Mutating an antibody Fv against a DUF1801 protein

The target is an archaeal DUF1801 domain-containing protein: MKNAELAVLFFRLKDMLSKYESFLRIVKDEDGYYRLYTPTRRPFMGICVQRKHVGVYVMPMCENEFLVGELSEKQIGKGTLGFTRDDDPFLEKMPSFIERCFQHCIDTNQVPMD

The starting antibody Fv has these heavy and light chains: VH: EVQLVESGGGLMRPGGSLKLSCAASGFTFSKYEMSWVRQTPEKRLEWVAYIDPGGSYKYYADTEKGRFTISRDNAKNTLYLQLSSLKIEDTAMYYCVRFKGIDGGLAYWGQGTSVTVSS VL: DIKMTQSPSSMYASLGERVTFTCKASQDIMGWLSWFQQRPGKSPKTLIYRASNLLDGVPSRFSGSGSGQDYSLTISSLEYEDMGVYFCLQDYLIPMTFGGGTKLELK

Computed backbone of the complex, before any changes:
Amino acid sequence: MKNAELAVLFFRLKDMLSKYESFLRIVKDEDGYYRLYTPTRRPFMGICVQRKHVGVYVMPMCENEFLVGELSEKQIGKGTLGFTRDDDPFLEKMPSFIERCFQHCIDTNQVPMD
Amino acid sequence: EVQLVESGGGLMRPGGSLKLSCAASGFTFSKYEMSWVRQTPEKRLEWVAYIDPGGSYKYYADTEKGRFTISRDNAKNTLYLQLSSLKIEDTAMYYCVRFKGIDGGLAYWGQGTSVTVSS
Amino acid sequence: DIKMTQSPSSMYASLGERVTFTCKASQDIMGWLSWFQQRPGKSPKTLIYRASNLLDGVPSRFSGSGSGQDYSLTISSLEYEDMGVYFCLQDYLIPMTFGGGTKLELK
């Protein structure tokens, strides 16, 4: 598919989330659709392959707009980032963004650490 | 259609133990999150406990910490609440409640089972 | 814990009136609010989830609105069967917490 590039994007983004899986709930794990919730039933992040892009749904961004930082260039909606290429330089900023979003969920008691 | 039928309530003395059951039918029980909610004699509603579809994630109200245990048997379509070290304050109608789904809230309520704790 | 405040504790209204219930959260709950009806002698029944979504089988005269800390439930035209107590619940954070309820009686 032109979708071979989208598939690489999807698995690369999914891989960035893998270290958080032990703290979260996997509610969807299908080809082209991956979705994490907090243990307290709040959406965290979702990755969905669309026709022309990979969408990243980020509920923490809806709760605190300042989390997005430099990734605002990739925003395609209030809680959504969009990527079309697997060599997008903004992908390098995704690991730190995910960490900020995860810390936000800890700080707001959406991931109980006790 | 969704049906939830609680049982196992009764009259108890302080310090006693009791196990409530909720028989579920009309839906695929193993796909849904469940909670217990109680209504005090003063008619206040209080959330008691939560369990995810697979039974791996359980949460409790702070007032019940260590005394109550939520569990489920997906093969028998039954939700449970083990009440231990009962106090007079635990007197209430106990409801089994199913969530709407992953993005929804508490949706379907049983008829309740009554627990009375008195000396 | 997030405190949910409902006032007044009771109200009277006539058939056909528009009735509005209010619920205030002690912090932003991001629309994670539900409304329940409890008719005399019955179990609670869910009307609204996630602030404005009507549960299947609930009459269209019920609607929910609000955001942040302030939420409302509206009955567009009161019917005899709407008598009872109305509760709100936040399920944004653990513990989930209910409001104290508002009793609705017909004149």

The site centres on a target loop running from Pro39 to Pro43, which displays Arg41 and Arg42. It is flanked by strands carrying Arg25, Val27, Arg35 and Tyr37, and by a helix carrying Glu63. Antibody residues are always marked heavy or light, and are numbered sequentially along each chain.

Every structure and every effect on binding here comes from a computer prediction, with nothing measured. Each step mutates the template, meaning the best design so far, and only an improvement replaces it.

Problem. Light D91S replaces an aspartate in CDR-L3 that forms a salt bridge with target Arg41 and a backbone hydrogen bond to Arg42. Does it make the antibody a weaker predicted binder?

Solution. Yes, weaker, and the starting design remains the template. The variant cannot be placed reliably on the target. Serine has no charge to offer Arg41, which is the likely cost.

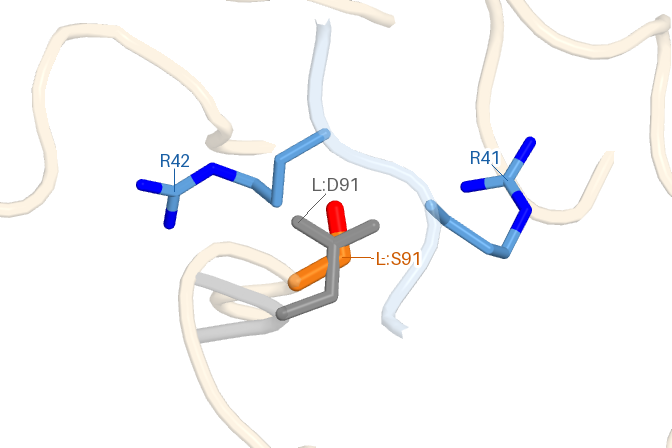
Light D91S beside target Arg41 and Arg42, with the old side chain gray, the new one orange and target residues blue. Here and below, any dashes link polar atoms that lie close in one sampled model; the text follows the consensus of the predictions, so the two can differ.

Problem. Heavy Y57R and heavy F99N come together. Heavy Tyr57 lies against target Arg25 and hydrogen-bonds to the Leu24 backbone, while heavy Phe99 rests on target Arg41. Is predicted binding diminished?

Solution. Yes, diminished, and the new contacts are uncertain. Both mutations remove an aromatic ring from beside an arginine, and one adds a like charge, so either could be responsible.

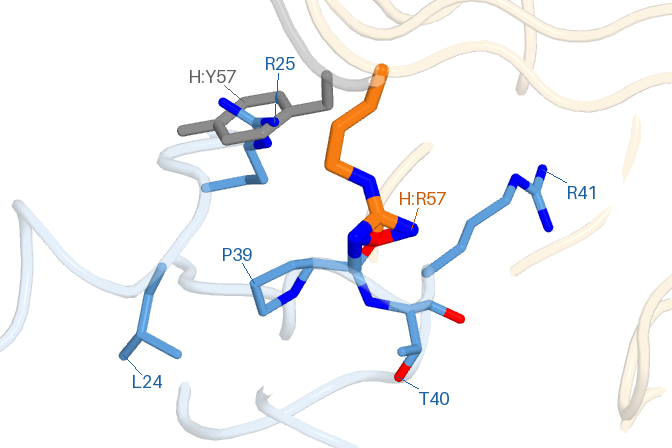
Heavy Y57R near target Leu24, Arg25 and Pro39.

Problem. Heavy Y50T replaces a tyrosine that hydrogen-bonds to target Arg25 and touches Arg41. Light Y92M replaces one that touches target Arg42 and Glu63, hydrogen-bonding to the latter. Does the pair reduce modelled affinity?

Solution. Yes, modelled affinity seems to decrease, and no dependable complex emerges. Threonine is probably too short to reach and methionine has no hydroxyl, but the two effects cannot be separated.

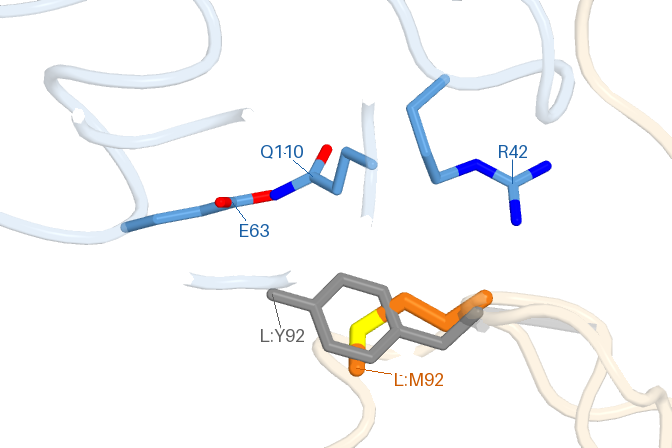
Light Y92M overlaid on the template's pose, with target Arg42, Glu63 and Gln110.

Problem. Heavy Y59R alters a contact with target Pro39, and heavy D103E lengthens an aspartate that pairs with target Arg35 and hydrogen-bonds to Tyr37. Briefly, what happens to binding?

Solution. The pair is predicted to impair it, leaving the binding geometry unresolved. An extra arginine may be unwelcome on this basic surface, or glutamate may overshoot the aspartate's partners.

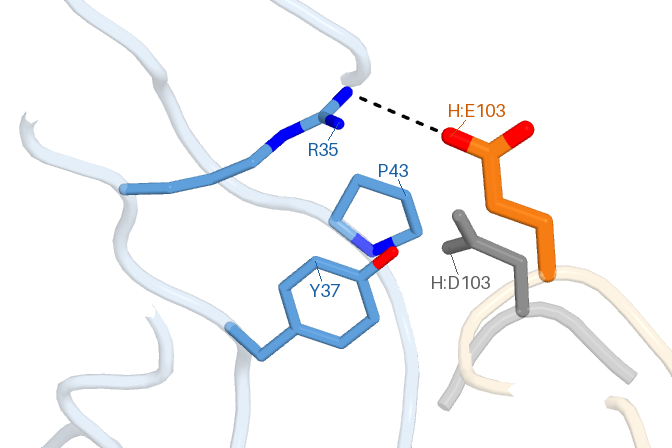
Heavy D103E with target Arg35, Tyr37 and Pro43.

Problem. Heavy Y59D replaces the same ring at target Pro39. With it, light L93F enlarges a leucine that only grazes target Arg42, Thr108, Asn109 and Gln110. Is this a weaker binder in the model?

Solution. Yes, the model makes it weaker, without a trustworthy arrangement to inspect. The lost ring on the heavy chain and the added bulk on the light chain are both possible causes.

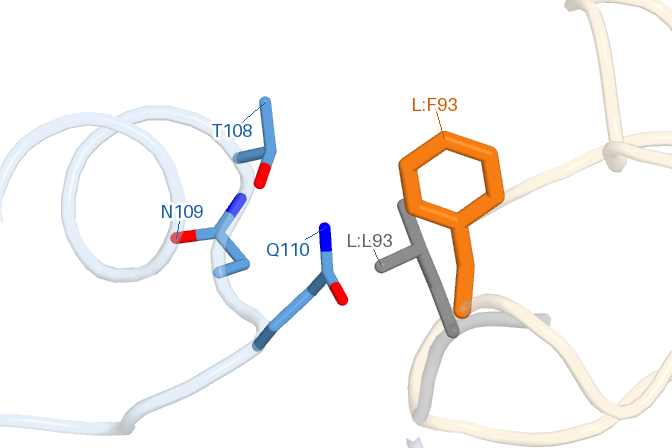
Light L93F overlaid on the template's pose, near target Thr108, Asn109 and Gln110.

Problem. Heavy Y57D, alone, replaces the CDR-H2 tyrosine that meets target Arg25 and the Leu24 backbone. Is computed binding diminished?

Solution. Yes, diminished, with no clear placement. An acid near an arginine sounds attractive, but aspartate probably cannot reproduce the ring's packing or reach the backbone. Neither charge tried here has helped.

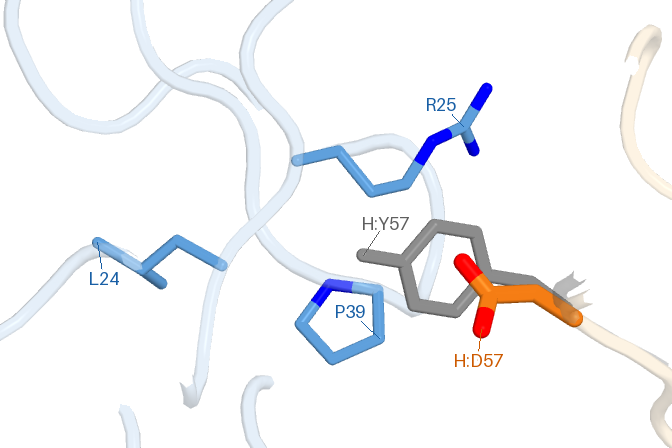
Heavy Y57D overlaid on the template's pose, with target Leu24, Arg25 and Pro39.

Problem. Heavy P53R replaces a proline that just brushes target Arg25, while heavy D103S removes the acid held by target Arg35 and Tyr37. Do they reduce predicted affinity?

Solution. Yes, predicted affinity seems to fall, and the contacts cannot be read with confidence. Serine gives up a salt bridge and the new arginine may repel target Arg25, though neither is tested alone.

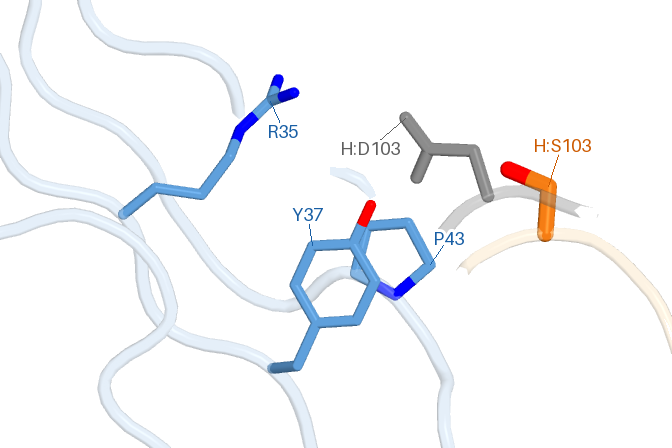
Heavy D103S with target Arg35, Tyr37 and Pro43.

Problem. Heavy Y59V shrinks the residue on target Pro39, and light Y92R replaces the tyrosine against target Arg42 and Glu63. In short, the effect on binding?

Solution. They impair it in the prediction, which settles on no firm structure. Arginine could pair with target Glu63 but would also approach Arg42, and valine offers less surface than tyrosine. Either mutation might account for the result.

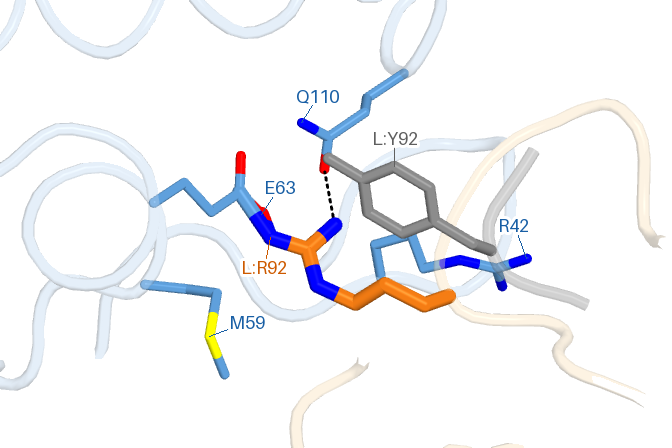
Light Y92R among target Arg42, Met59, Glu63 and Gln110.

Problem. Light Y92L changes only that tyrosine at target Arg42 and Glu63. Is a weaker binder expected?

Solution. Yes, a weaker one is expected, and its position on the target is uncertain. Hydrophobic bulk alone appears insufficient. A need for tyrosine's ring and hydroxyl together would also fit the methionine and arginine variants.

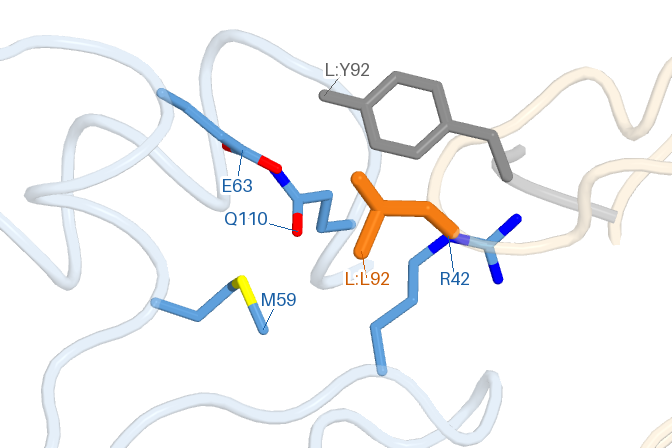
Light Y92L among target Arg42, Met59, Glu63 and Gln110.

Problem. Light I94E puts an acid in place of the isoleucine resting on target Thr40. Is modelled binding diminished?

Solution. Yes, diminished, with no reliable view of the glutamate. It probably trades a nonpolar contact for a partly buried charge. Even on a basic target, an acid generally needs a partner within reach.

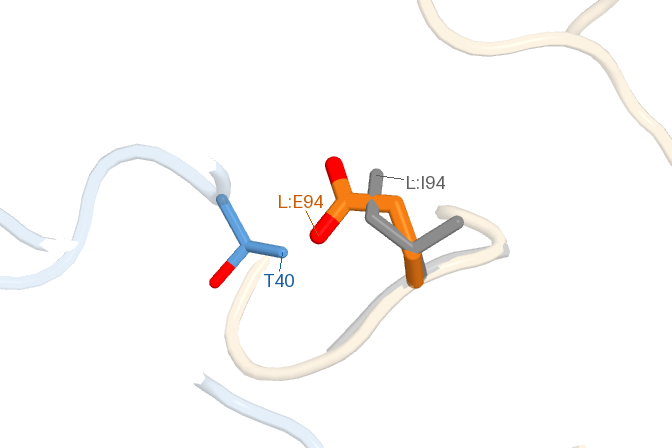
Light I94E overlaid on the template's pose, beside target Thr40.

Problem. Light W32L replaces the CDR-L1 tryptophan that covers target Arg42 and Pro43. Does it reduce computed affinity?

Solution. Yes, computed affinity seems to decrease, and the complex is poorly defined. A flat aromatic face suits arginine's flat, charged end, and leucine presumably cannot supply that interaction.

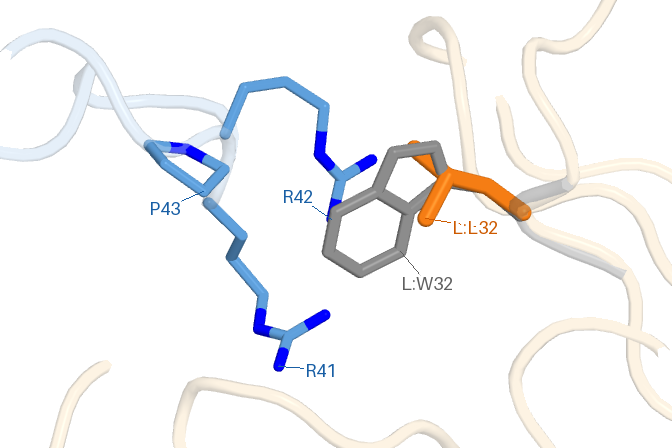
Light W32L overlaid on the template's pose, with target Arg41, Arg42 and Pro43.

Problem. Heavy G101R adds a long side chain to a CDR-H3 glycine whose backbone hydrogen-bonds to target Arg41. Briefly, what of binding?

Solution. The mutation is predicted to impair it, and no convincing fit is found. Glycine may allow the turn that points this backbone at Arg41, and another positive charge could add repulsion.

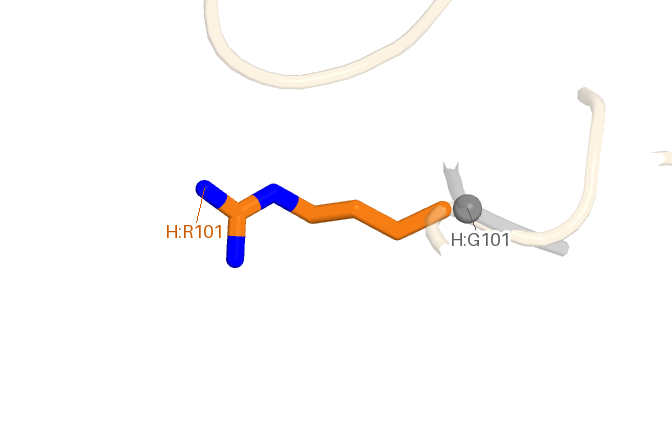
Heavy G101R overlaid on the template's pose, with no target residue close enough to draw.

Problem. Heavy F99H changes the ring on target Arg41, and light W32F changes the ring on target Arg42 and Pro43. Do they make a weaker predicted binder?

Solution. Yes, weaker, although both positions stay aromatic. Without a secure structure, we cannot tell whether the more polar histidine, the smaller phenylalanine or both are responsible.

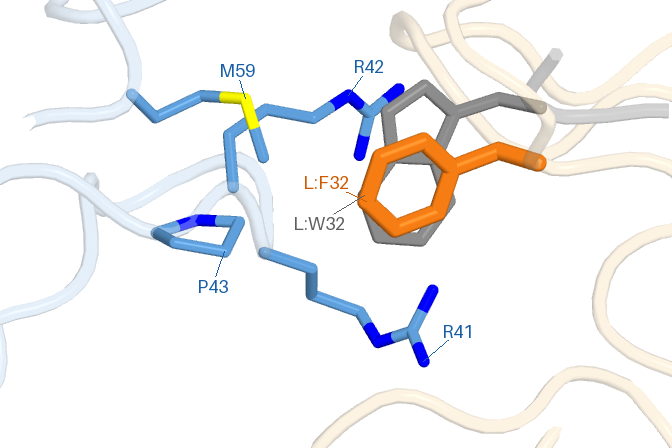
Light W32F with target Arg41, Arg42, Pro43 and Met59.

Problem. Light W32R places a positive side chain where the tryptophan meets target Arg42 and Pro43. Is binding diminished in the model?

Solution. Yes, the model finds it diminished and leaves the contacts in doubt. The likely reason is that the aromatic face is gone and a like charge now confronts Arg42.

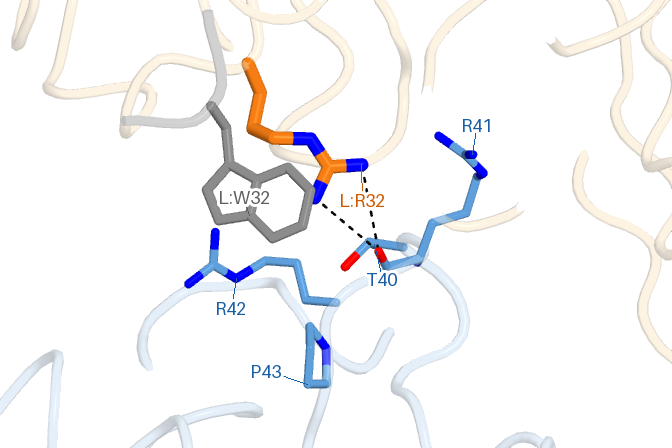
Light W32R beside target Thr40, Arg41, Arg42 and Pro43.

Problem. Light D91N neutralizes the acid paired with target Arg41, and light Y92H shortens the ring at target Arg42 and Glu63. Do they reduce expected affinity?

Solution. Yes, expected affinity seems to drop, with no well-defined complex. Asparagine keeps aspartate's shape but, like serine, lacks its charge. That fits a need for the salt bridge, although the histidine may contribute too.

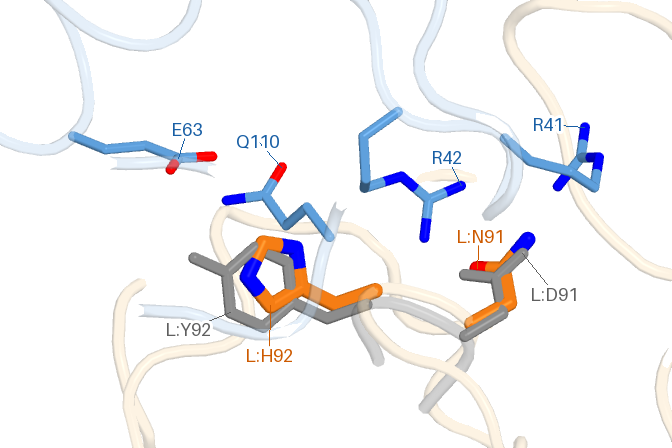
Light D91N and Y92H overlaid on the template's pose, with target Arg41, Arg42, Glu63 and Gln110.

Problem. Light L93R replaces the CDR-L3 leucine that only skims target Arg42, Thr108, Asn109 and Gln110. In short, the effect on binding?

Solution. It is predicted to improve it, and this variant becomes the template. Light Arg93 forms a salt bridge with target Glu63 and lies along Gln110, hydrogen-bonding to it. Light Met30 and light Tyr92 lose their packing against target Glu63. The trade probably pays because a nearly idle position now reaches a complementary charge.

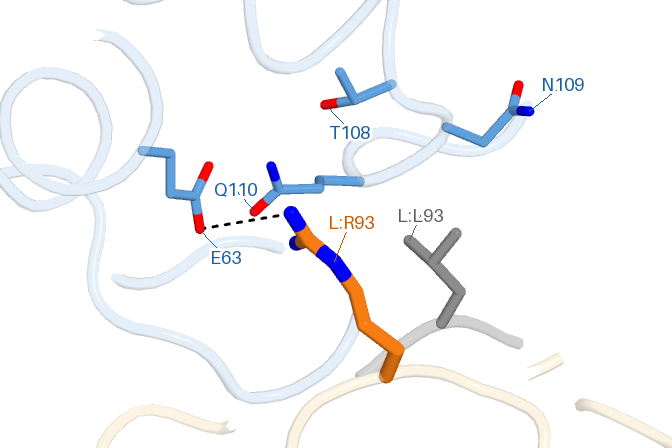
Light L93R with target Glu63, Thr108, Asn109 and Gln110.

Problem. Heavy K58I changes a lysine with no lasting target contact, and light M30F replaces a methionine that now touches target Cys62. Do they make a weaker predicted binder?

Solution. No, a stronger one is predicted, and both mutations join the template. Light Phe30 spreads across target Met59, Cys62 and Glu63, while heavy Ile58 also makes no consistent contact. Broader coverage of the helix is the plausible reason, but neither mutation is tested alone.

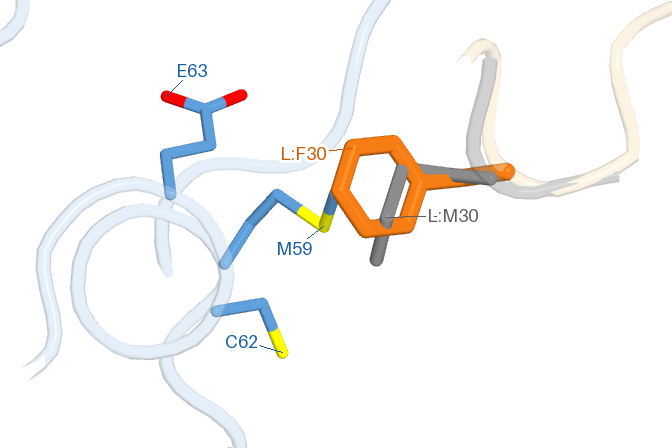
Light M30F with target Met59, Cys62 and Glu63.

Problem. Light W32Y puts tyrosine in place of the tryptophan on target Arg42 and Pro43. Is computed binding diminished?

Solution. No, computed binding is enhanced, and the mutation is kept. Light Tyr32 still lies against target Arg42 but no longer against Pro43, so its contacts do not explain the gain. An aromatic ring bearing a polar group may suit this spot, since leucine, arginine and phenylalanine all lack that combination. Phenylalanine, however, is tried only with a second mutation and on an earlier template.

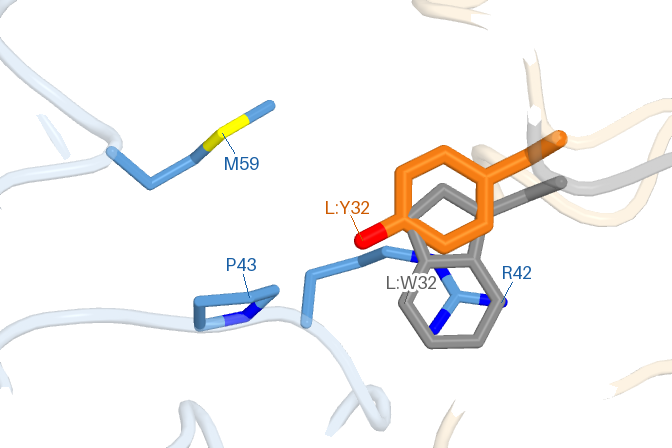
Light W32Y with target Arg42, Pro43 and Met59.

The best design overall carries heavy K58I and light M30F, W32Y and L93R. It is predicted to bind far better than the start, with moderate confidence in its modelled interface.

Its sequence is: VH: EVQLVESGGGLMRPGGSLKLSCAASGFTFSKYEMSWVRQTPEKRLEWVAYIDPGGSYIYYADTEKGRFTISRDNAKNTLYLQLSSLKIEDTAMYYCVRFKGIDGGLAYWGQGTSVTVSS VL: DIKMTQSPSSMYASLGERVTFTCKASQDIFGYLSWFQQRPGKSPKTLIYRASNLLDGVPSRFSGSGSGQDYSLTISSLEYEDMGVYFCLQDYRIPMTFGGGTKLELK

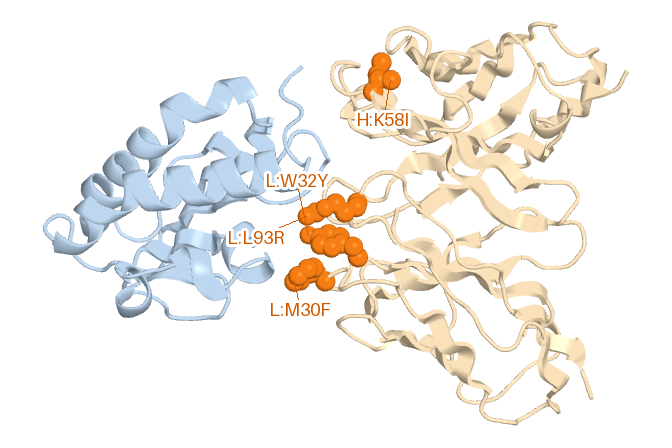
The whole final complex, with the target pale blue, the antibody pale orange and the side chains that differ from the start as orange spheres.

What, then, does this target want? The predictions favor acids and aromatic rings arranged around its arginines. In the final model, heavy Glu33 pairs with target Arg25 and Arg41, light Asp91 with target Arg41 and Arg42, and heavy Asp103 with target Arg35. Heavy Tyr50 and Phe99 lie against target Arg41, which also hydrogen-bonds to the backbones of heavy Gly101, Ile102 and Gly104. Heavy Tyr57 covers target Arg25, and light Tyr32 covers target Arg42.

Around that core, they favor nonpolar side chains at heavy 102, over target Val27 and Tyr37, and probably at light 30, where phenylalanine spans the helix. Target Glu63 is best served by a tyrosine hydrogen bond from light 92 and an arginine at light 93.

The predictions disfavor neutralizing light Asp91, removing the rings at heavy 57, light 32 or light 92, putting arginine at heavy 101, and putting an acid at light 94. Heavy Tyr50, Tyr59, Phe99 and Asp103 also seem worth keeping, though that evidence comes only from paired mutations. The one added charge that the predictions reward replaces a residue making little contact and finds an opposite charge within reach.